A lone glutamate stood out in this site, where the other charged residues were lysines and arginines. It lay among the helices of the target, a Myb-like DNA-binding domain protein from Strongyloidea, and the binder was an antibody Fv. All structures and binding outcomes described here were computed, not measured.

Target sequence: MARVLNRTAQDVTTMAGKLKHMKQTFVEWTQTEQKQLEAALQQFPKGCEERWDKIAAAVPTKTKEQCQQRLKELVELVRRKKAGKT

Starting design: VH: QVQLVQSGGEVKKPGASVKVSCKASGYDFIYNAISWVRQAPGQGLEWMGWINTLFRTTKYAQKVQGRVSMTIDTHTSTANMELRSLRSDDTAVYYCAKNTIIVEDENLSYSIDVWGQGTTVTVSS VL: DVVMTQSPLSLPVTLGQPASISCRSSQSFVYSDGNRYLSWFQQRPGQSPRRLIYKASNRASGVPDRFSGSGSGTDFTLKISRVEAEDVGVYYCMQNFQAPYTFGGGTKVEIK

Predicted structure:
């Protein structure tokens, strides 16, 4: 009982850690959050002092790192489509 | 060749609504935005707002906020602008314009490049 | 709102001579090169607007090289090196630094 549960519990814990990591890397953006980010990116363009702190303040439901990652995703999406001409 | 073809002109009474459509072709509709700009007779250009097709978000100019709705239909590559509670000073030519998404050095910006032919809306009693 | 002020409002020109149109913004684009956020449009009589210049100095495709844009910060200029008859129309600057995007009041170019 203990040996089987210990191995099964370890397997479950490892799988739960994988699922938690997958959930943390998949970050959903609501329409409200997307609008907030779009406005903040225009107001605080590259070269703005403390840019990402100001952007994150404008999107209070997201972290600075999440806002940075979102911009990278949006930029890559635009670049991929322009390169593929689809 | 990028082309925006708008619906025909309309005559409306005060208090009515108007819906102007804009069918896009020759570019990837989903990965750009559409701006709406109007021009009253003998006057300059007035930006009304935009719909970001890629992000499915809208921004409206304060003067028309609450009276305007901008939508898209990605199946038909068509943008629509509805203006409600029309007044005589809404008489204008209404343009849709392709708003190209520009990516440079960790910036996203937008530039109006191609315009539709315009739709004349006349509001008279 | 960013106010864009064009001058002159009316510009009568002689064919073959240069023309210059000024556009001034009420705000400096202090965080970035303001050149990215300034476009010029031409509206010929009875036609929709046509883009001439984007990012202050880049000519759009198909625009003759007699058109040039310059400037930065708050002050921008559109130049036509030698005016032709087809250049008659109204010219607008537009800022796309922050919404609402705003146009200058227009400059009507006409032949003397």
């Amino acid at each position: 009982m203990a040996r089987v549960l210990n191995r099964t519990a370890q397997d479950v814990t490892t799988m739960a850690g994988k699922l938690k990591h997958m959930k943390q890397t998949f970050v959903e953006w609501t329409q409200t959050e997307q609008k907030q980010l779009e406005a903040a990116l225009q107001q605080f363009p590259k070269g703005c002092e403390e840019r990402w702190d100001k952007i994150a303040a404008a999107v209070p439901t997201k972290t600075k790192e999440q806002c940075q990652q979102r911009l990278k995703e949006l930029v890559e999406l635009v670049r991929r489509k322009k390169a593929g001409k689809t | 060749q990028v082309q925006l073809v708008q619906s025909g002109g309309e005559v409306k009474k005060p208090g009515a609504s108007v819906k102007v459509s804009c069918k896009a072709s020759g570019y990837d509709f989903i990965y750009n935005a559409i701006s709406w700009v109007r021009q009253a007779p003998g006057q300059g250009l007035e930006w009304m707002g935009w719909i970001n097709t890629l992000f499915r978000t809208t921004k409206y100019a304060q003067k028309v906020q609450g009276r305007v709705s901008m939508t898209i239909d990605t199946h038909t590559s068509t943008a629509n602008m509805e203006l409600r509670s029309l007044r005589s000073d809404d008489t204008a030519v209404y343009y849709c314009a392709k708003n190209t998404i520009i990516v440079e050095d960790e910036n996203l910006s937008y530039s109006i490049d191609v315009w539709g032919q315009g739709t004349t809306v006349t509001v008279s009693s | 709102d960013v106010v864009m002020t064009q001058s002159p409002l009316s510009l009568p020109v002689t064919l073959g001579q240069p023309a210059s149109i000024s556009c001034r913004s009420s705000q400096s684009f202090v965080y970035s090169d303001g050149n990215r956020y300034l476009s010029w449009f031409q509206q010929r009589p009875g036609q929709s607007p046509r883009r001439l210049i984007y990012k202050a100095s880049n000519r759009a495709s198909g625009v003759p090289d007699r058109f040039s844009g310059s400037g930065s910060g708050t002050d921008f200029t559109l130049k036509i090196s030698r005016v032709e008859a087809e250049d008659v129309g109204v010219y607008y600057c537009m800022q796309n630094f922050q919404a609402p995007y705003t146009f200058g009041g227009g400059t009507k170019v006409e032949i003397k």

Antibody residues carry H: for the heavy chain or L: for the light chain, and target residues have no prefix. Numbering is sequential along each chain. The starting design served as the first lead.

## Design 1: H:N52A and H:D105N

With H:N52A and H:D105N, the design ranked about level with the current lead. In CDR-H2, alanine gave up a faint contact with E38, while in CDR-H3 asparagine only grazed K46, where aspartate had packed. The pose shifted: H:E106 gained a salt bridge to R51 and H:I101 lost its backbone hydrogen bond to K82, among other exchanges that may have cancelled out.

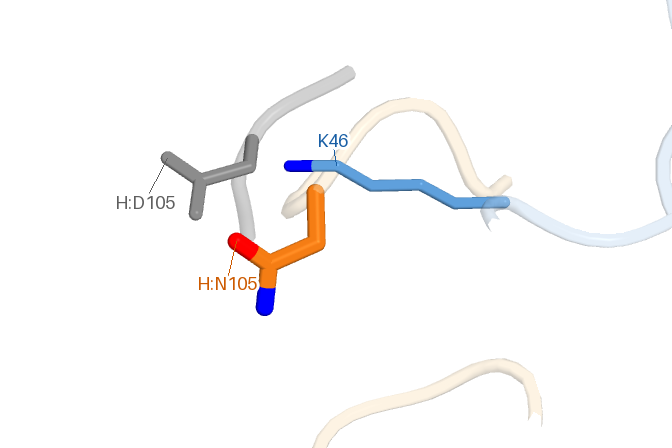
H:D105N beside K46, with the old side chain in gray, the new one in orange and the target in blue. Here and below, any dashes link polar atoms that lie close in one sampled model; the description keeps to bonds found in a majority of the models.

## Design 2: H:L54F and H:T58G

The CDR-H2 pair H:L54F and H:T58G ranked worse. Leucine had rested against L77, and threonine had brushed K35. The variant could not be placed reliably, so crowding by the ring and loosening of the loop by glycine remained conjectures.

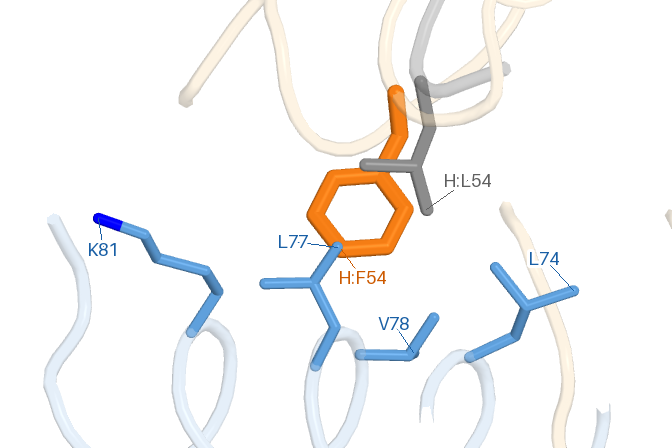
H:L54F overlaid on the earlier pose, with L74, L77, V78 and K81.

## Design 3: H:N52R, H:T57E and H:I101S

Predicted affinity fell with H:N52R, H:T57E and H:I101S. H:T57 had packed against Q34, K35 and E38 and hydrogen-bonded to E38, which H:N52 also skimmed, while H:I101 had covered V78. No dependable structure emerged. Repulsion between glutamates, the bulk of arginine and lost hydrophobic packing were all plausible causes.

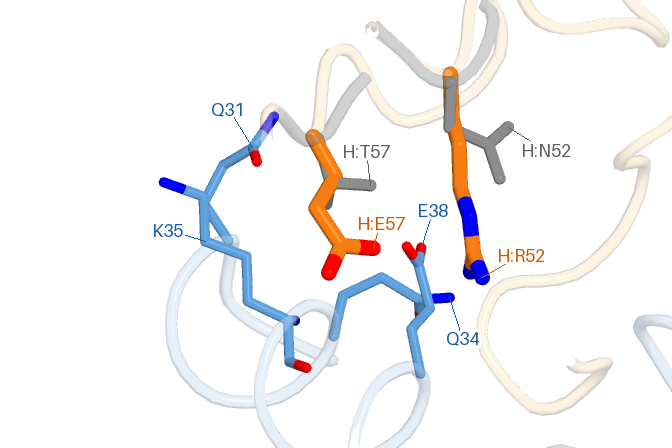
H:T57E and H:N52R overlaid on the earlier pose, with Q31, Q34, K35 and E38.

## Design 4: H:T57R and L:Y31F

Together, H:T57R and L:Y31F were expected to hurt. They replaced the threonine bonded to E38 and a CDR-L1 tyrosine lying against P45 and C48. Arginine offered the opposite charge to E38 but may have been too long for the space. The pose was too uncertain to assign blame.

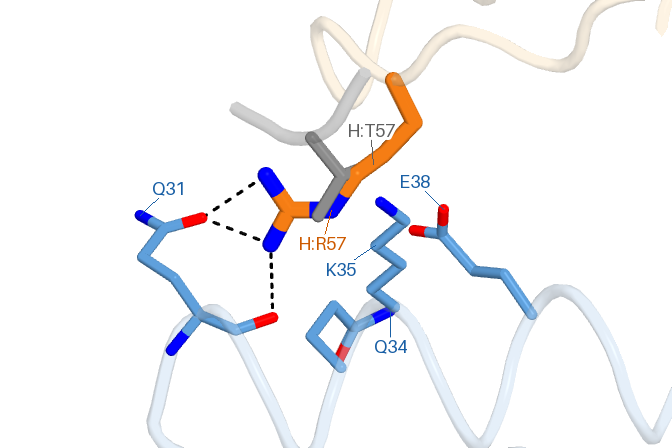
H:T57R near Q31, Q34, K35 and E38.

## Design 5: L:A99T

L:A99T in CDR-L3 left the ranking essentially unchanged and was not kept. Threonine, like alanine, scarcely reached Q42. Elsewhere, H:I101 lost its bond to K82 and H:V103 its packing on R79, at no evident cost.

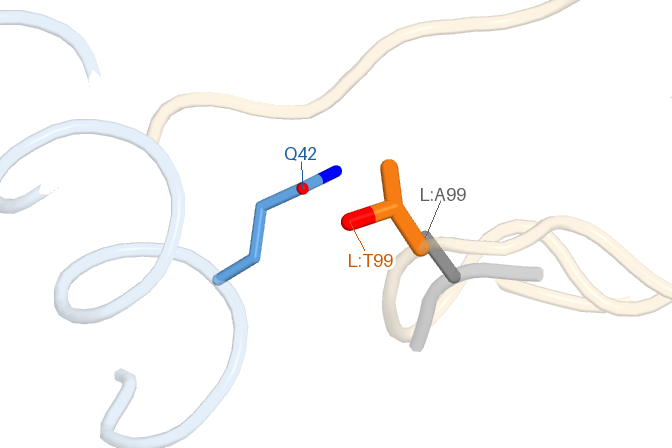
L:A99T next to Q42.

## Design 6: L:Y31L

Predicted affinity held steady with L:Y31L, and the lead stayed the same. Leucine kept the tyrosine's contact with P45 but not with C48, and H:D105 gained a backbone hydrogen bond to K46. An aliphatic side chain apparently served as well as a ring against this proline.

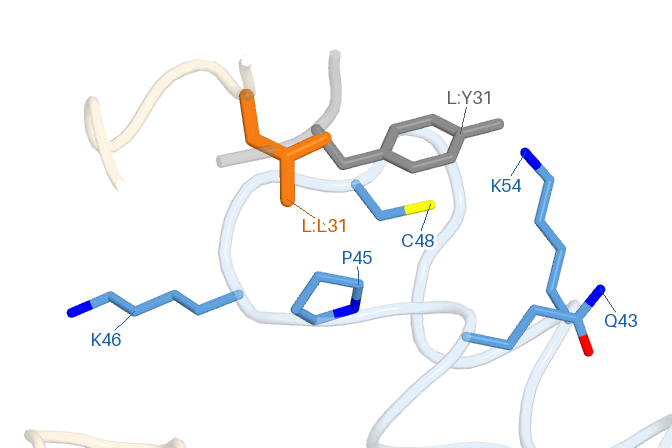
L:Y31L with Q43, P45, K46, C48 and K54.

## Design 7: H:F55I, H:T57Y and L:A99S

The combination of H:F55I, H:T57Y and L:A99S ranked worse. H:F55 had spanned two helices, touching Q34, E38 and L74, with H:T57 alongside, whereas L:A99 had been peripheral. No trustworthy pose was available, but the losses in CDR-H2 seemed the likelier cause.

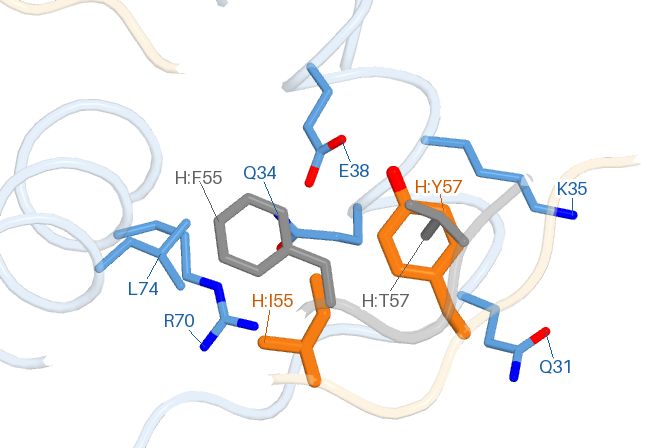
H:T57Y and H:F55I among Q31, Q34, K35, E38, R70 and L74.

## Design 8: H:N107Y

H:N107Y in CDR-H3 was expected to make little difference and was set aside. Asparagine had hydrogen-bonded to R51 and the K46 backbone; tyrosine lay against L41, Q42 and P45 instead. The new packing, along with a salt bridge from H:E106 to R51, may have offset the lost bonds.

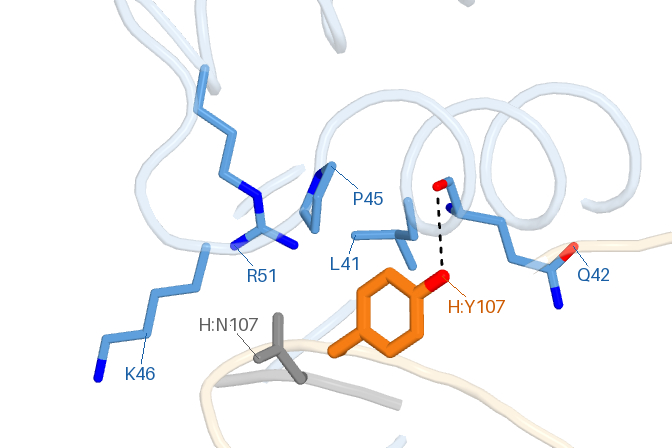
H:N107Y with L41, Q42, P45, K46 and R51.

## Design 9: H:I30T and H:Y31N

With H:I30T and H:Y31N in CDR-H1, predicted affinity rose sharply, and this became the current lead. Isoleucine had made no lasting contact, but threonine hydrogen-bonded to K81. Asparagine kept the tyrosine's packing on K81, added packing on V78 and bonded to the V78 backbone. H:L54 also settled against V78 and K81. Smaller polar side chains probably let this helix sit closer, although the share of each substitution was unresolved.

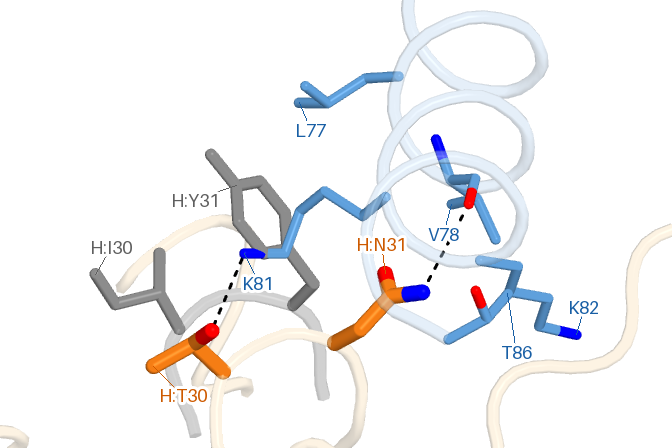
H:Y31N and H:I30T facing L77, V78, K81, K82 and T86.

## Design 10: L:F97N

L:F97N ranked on a par with the current lead and was not adopted. Both side chains made only glancing contact with Q42 and Q43, suggesting that the ring had contributed little. New hydrogen bonds from L:Y31 and L:S32 to the target backbone brought no clear advantage.

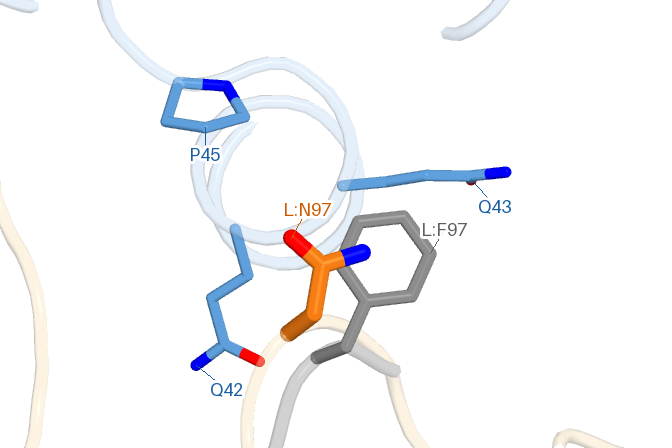
L:F97N near Q42, Q43 and P45.

## Design 11: H:V103R and L:Y37L

H:V103R with L:Y37L ranked far worse. Valine had nestled against V75, V78 and R79, and tyrosine against P45; neither replacement kept a stable contact. The bonds from H:N31 to V78 and from H:I101 to K82 also disappeared, and new polar contacts with K35 and K82 did not compensate. Arginine was probably ill suited to a hydrophobic patch edged with positive charge, though the light-chain substitution could have contributed.

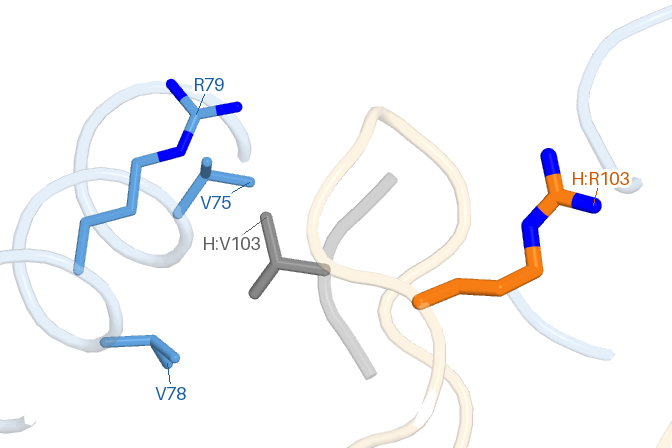
H:V103R beside V75, V78 and R79.

## Design 12: H:L108Q

H:L108Q alone made predicted affinity fall steeply. This CDR-H3 leucine had packed against L71, L74 and V75. The variant yielded no reliable pose, but the likely reason was chemical: a polar amide is costly to strip of water, and these hydrocarbon side chains offered it no hydrogen bonds in return.

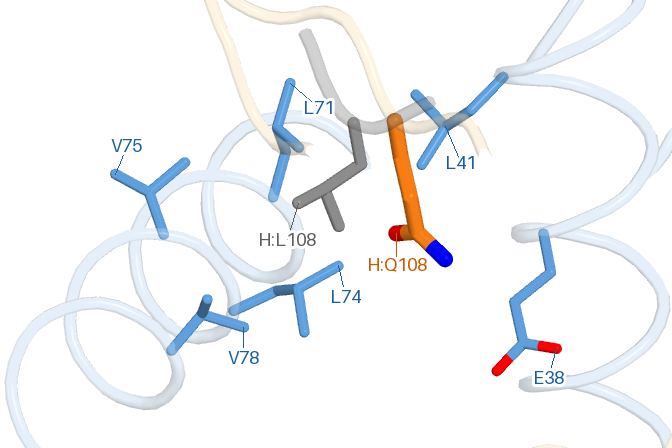
H:L108Q among E38, L41, L71, L74, V75 and V78.

## Design 13: H:V103T, H:D105P and H:Y110R

The CDR-H3 substitutions H:V103T, H:D105P and H:Y110R were expected to hurt badly. In the current lead, H:V103 covered V75, V78 and R79, H:D105 formed a salt bridge with K46, and H:Y110 leaned on Q42. The new complex could not be modelled with confidence. A hydroxyl in the hydrophobic patch, a proline constraining the loop and added positive charge near a basic surface could each have mattered.

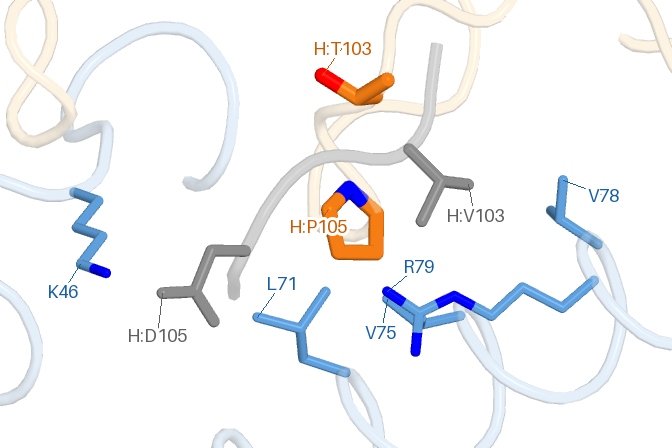
H:D105P and H:V103T overlaid on the earlier pose, with K46, L71, V75, V78 and R79.

## Design 14: H:T58E

H:T58E ranked better and joined the CDR-H1 pair in the current lead. Where threonine had hardly met K35, glutamate formed a salt bridge and a backbone hydrogen bond with it. Its longer reach and complementary charge probably explained the gain. The light chain also picked up contacts with Q42 and Q43, while H:Y110 lost its packing on Q42.

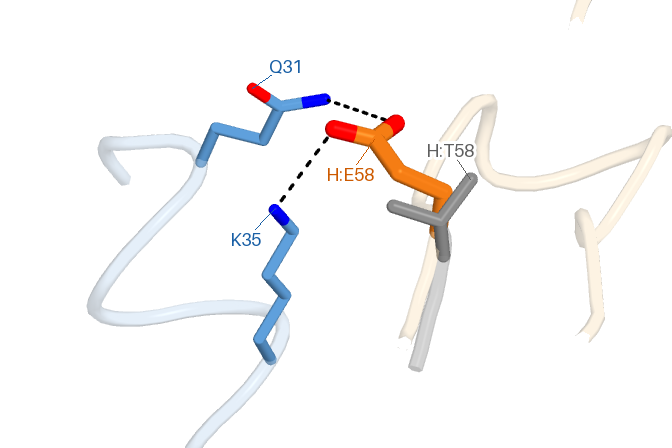
H:T58E with Q31 and K35.

## Design 15: H:N99G, L:D33G and L:A99T

As a group, H:N99G, L:D33G and L:A99T were expected to help, and all three were carried forward. Neither glycine position had a steady target contact before or after. L:T99, unlike the alanine it replaced, packed on Q42 and bonded to it backbone to backbone. H:W50 also engaged Q42 and H:F55 bonded to Q31, while H:L108 left L71 and L74 and H:E58 lost its backbone bond. Because L:A99T had been neutral in design 5, any benefit from it presumably depended on the glycines or the intervening substitutions.

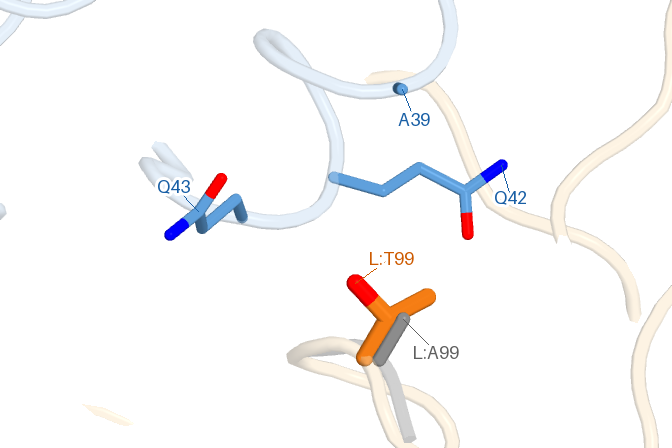
L:A99T near A39, Q42 and Q43, with the old binder overlaid on the new pose.

## Design 16: H:N31D, H:E58L and H:V103M

Introducing H:N31D, H:E58L and H:V103M lowered predicted affinity. Aspartate traded packing on K81 for a salt bridge to K85, leucine forfeited the salt bridge to K35, and methionine kept V75 and V78 while adding L74. H:Y110 also lost a hydrogen bond to E38. The missing K35 pairing was a reasonable suspect, given design 14, but was not isolated here.

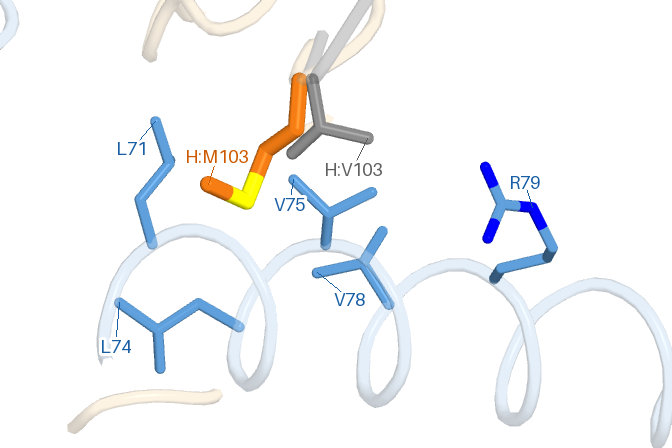
H:V103M with L71, L74, V75, V78 and R79.

## Design 17: H:N31Y, H:E58T and H:N107T

The design bearing H:N31Y, H:E58T and H:N107T ranked far worse. The first two restored starting residues: tyrosine still lay against K81, but threonine could not form the K35 salt bridge. H:T107 lost the asparagine's hydrogen bonds to K46 and R51, without the alternative packing that tyrosine had found in design 8. These losses probably added up.

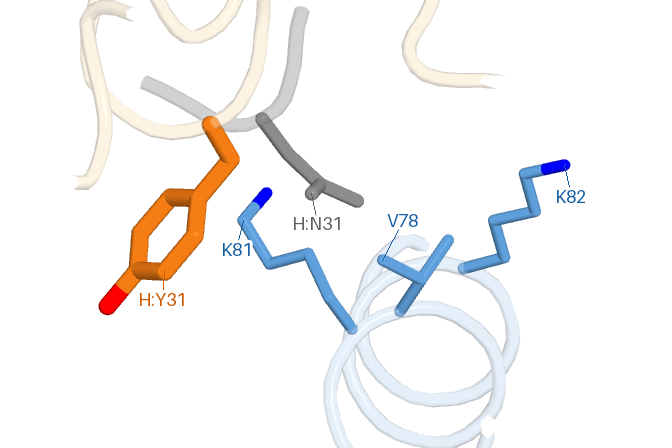
H:N31Y beside V78, K81 and K82.

## What the predictions favored

Design 15 was the best overall and ranked far better than the start, with a confidently predicted interface. It carried H:I30T, H:Y31N, H:T58E, H:N99G, L:D33G and L:A99T.

Final design: VH: QVQLVQSGGEVKKPGASVKVSCKASGYDFTNNAISWVRQAPGQGLEWMGWINTLFRTEKYAQKVQGRVSMTIDTHTSTANMELRSLRSDDTAVYYCAKGTIIVEDENLSYSIDVWGQGTTVTVSS VL: DVVMTQSPLSLPVTLGQPASISCRSSQSFVYSGGNRYLSWFQQRPGQSPRRLIYKASNRASGVPDRFSGSGSGTDFTLKISRVEAEDVGVYYCMQNFQTPYTFGGGTKVEIK

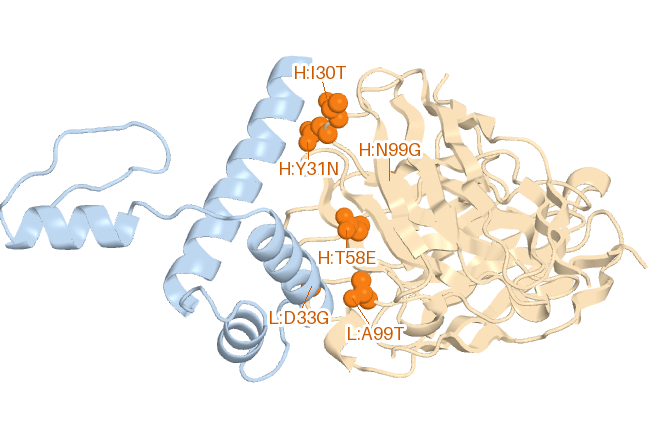
The whole final complex, with the target in pale blue, the binder in pale orange and side chains that differ from the start as orange spheres.

The predictions favored hydrophobic side chains in CDR-H3: H:I101 and H:V103 against the V75 and V78 patch, and leucine at H:108, which ended up against E38, L41 and Q42. In CDR-H2, aromatic H:F55 bridged the helices and compact H:T57 bonded to the lone glutamate, E38. Every design replacing that threonine ranked worse, though each carried other substitutions too.

Around this core, the models preferred small polar residues at H:30 and H:31 facing K81, and an acid at H:58 facing K35. H:W50, L:T99 and L:Y101 supplied hydrogen bonds to Q42. H:107 accepted either a hydrogen-bonding asparagine or a packing tyrosine, while L:31 tolerated leucine and L:97 asparagine.

The clearest thing to avoid was polar glutamine in place of H:L108. Designs with combined substitutions also argued against charged or polar residues at H:103, larger ones at H:57, and giving up the salt bridge to K35.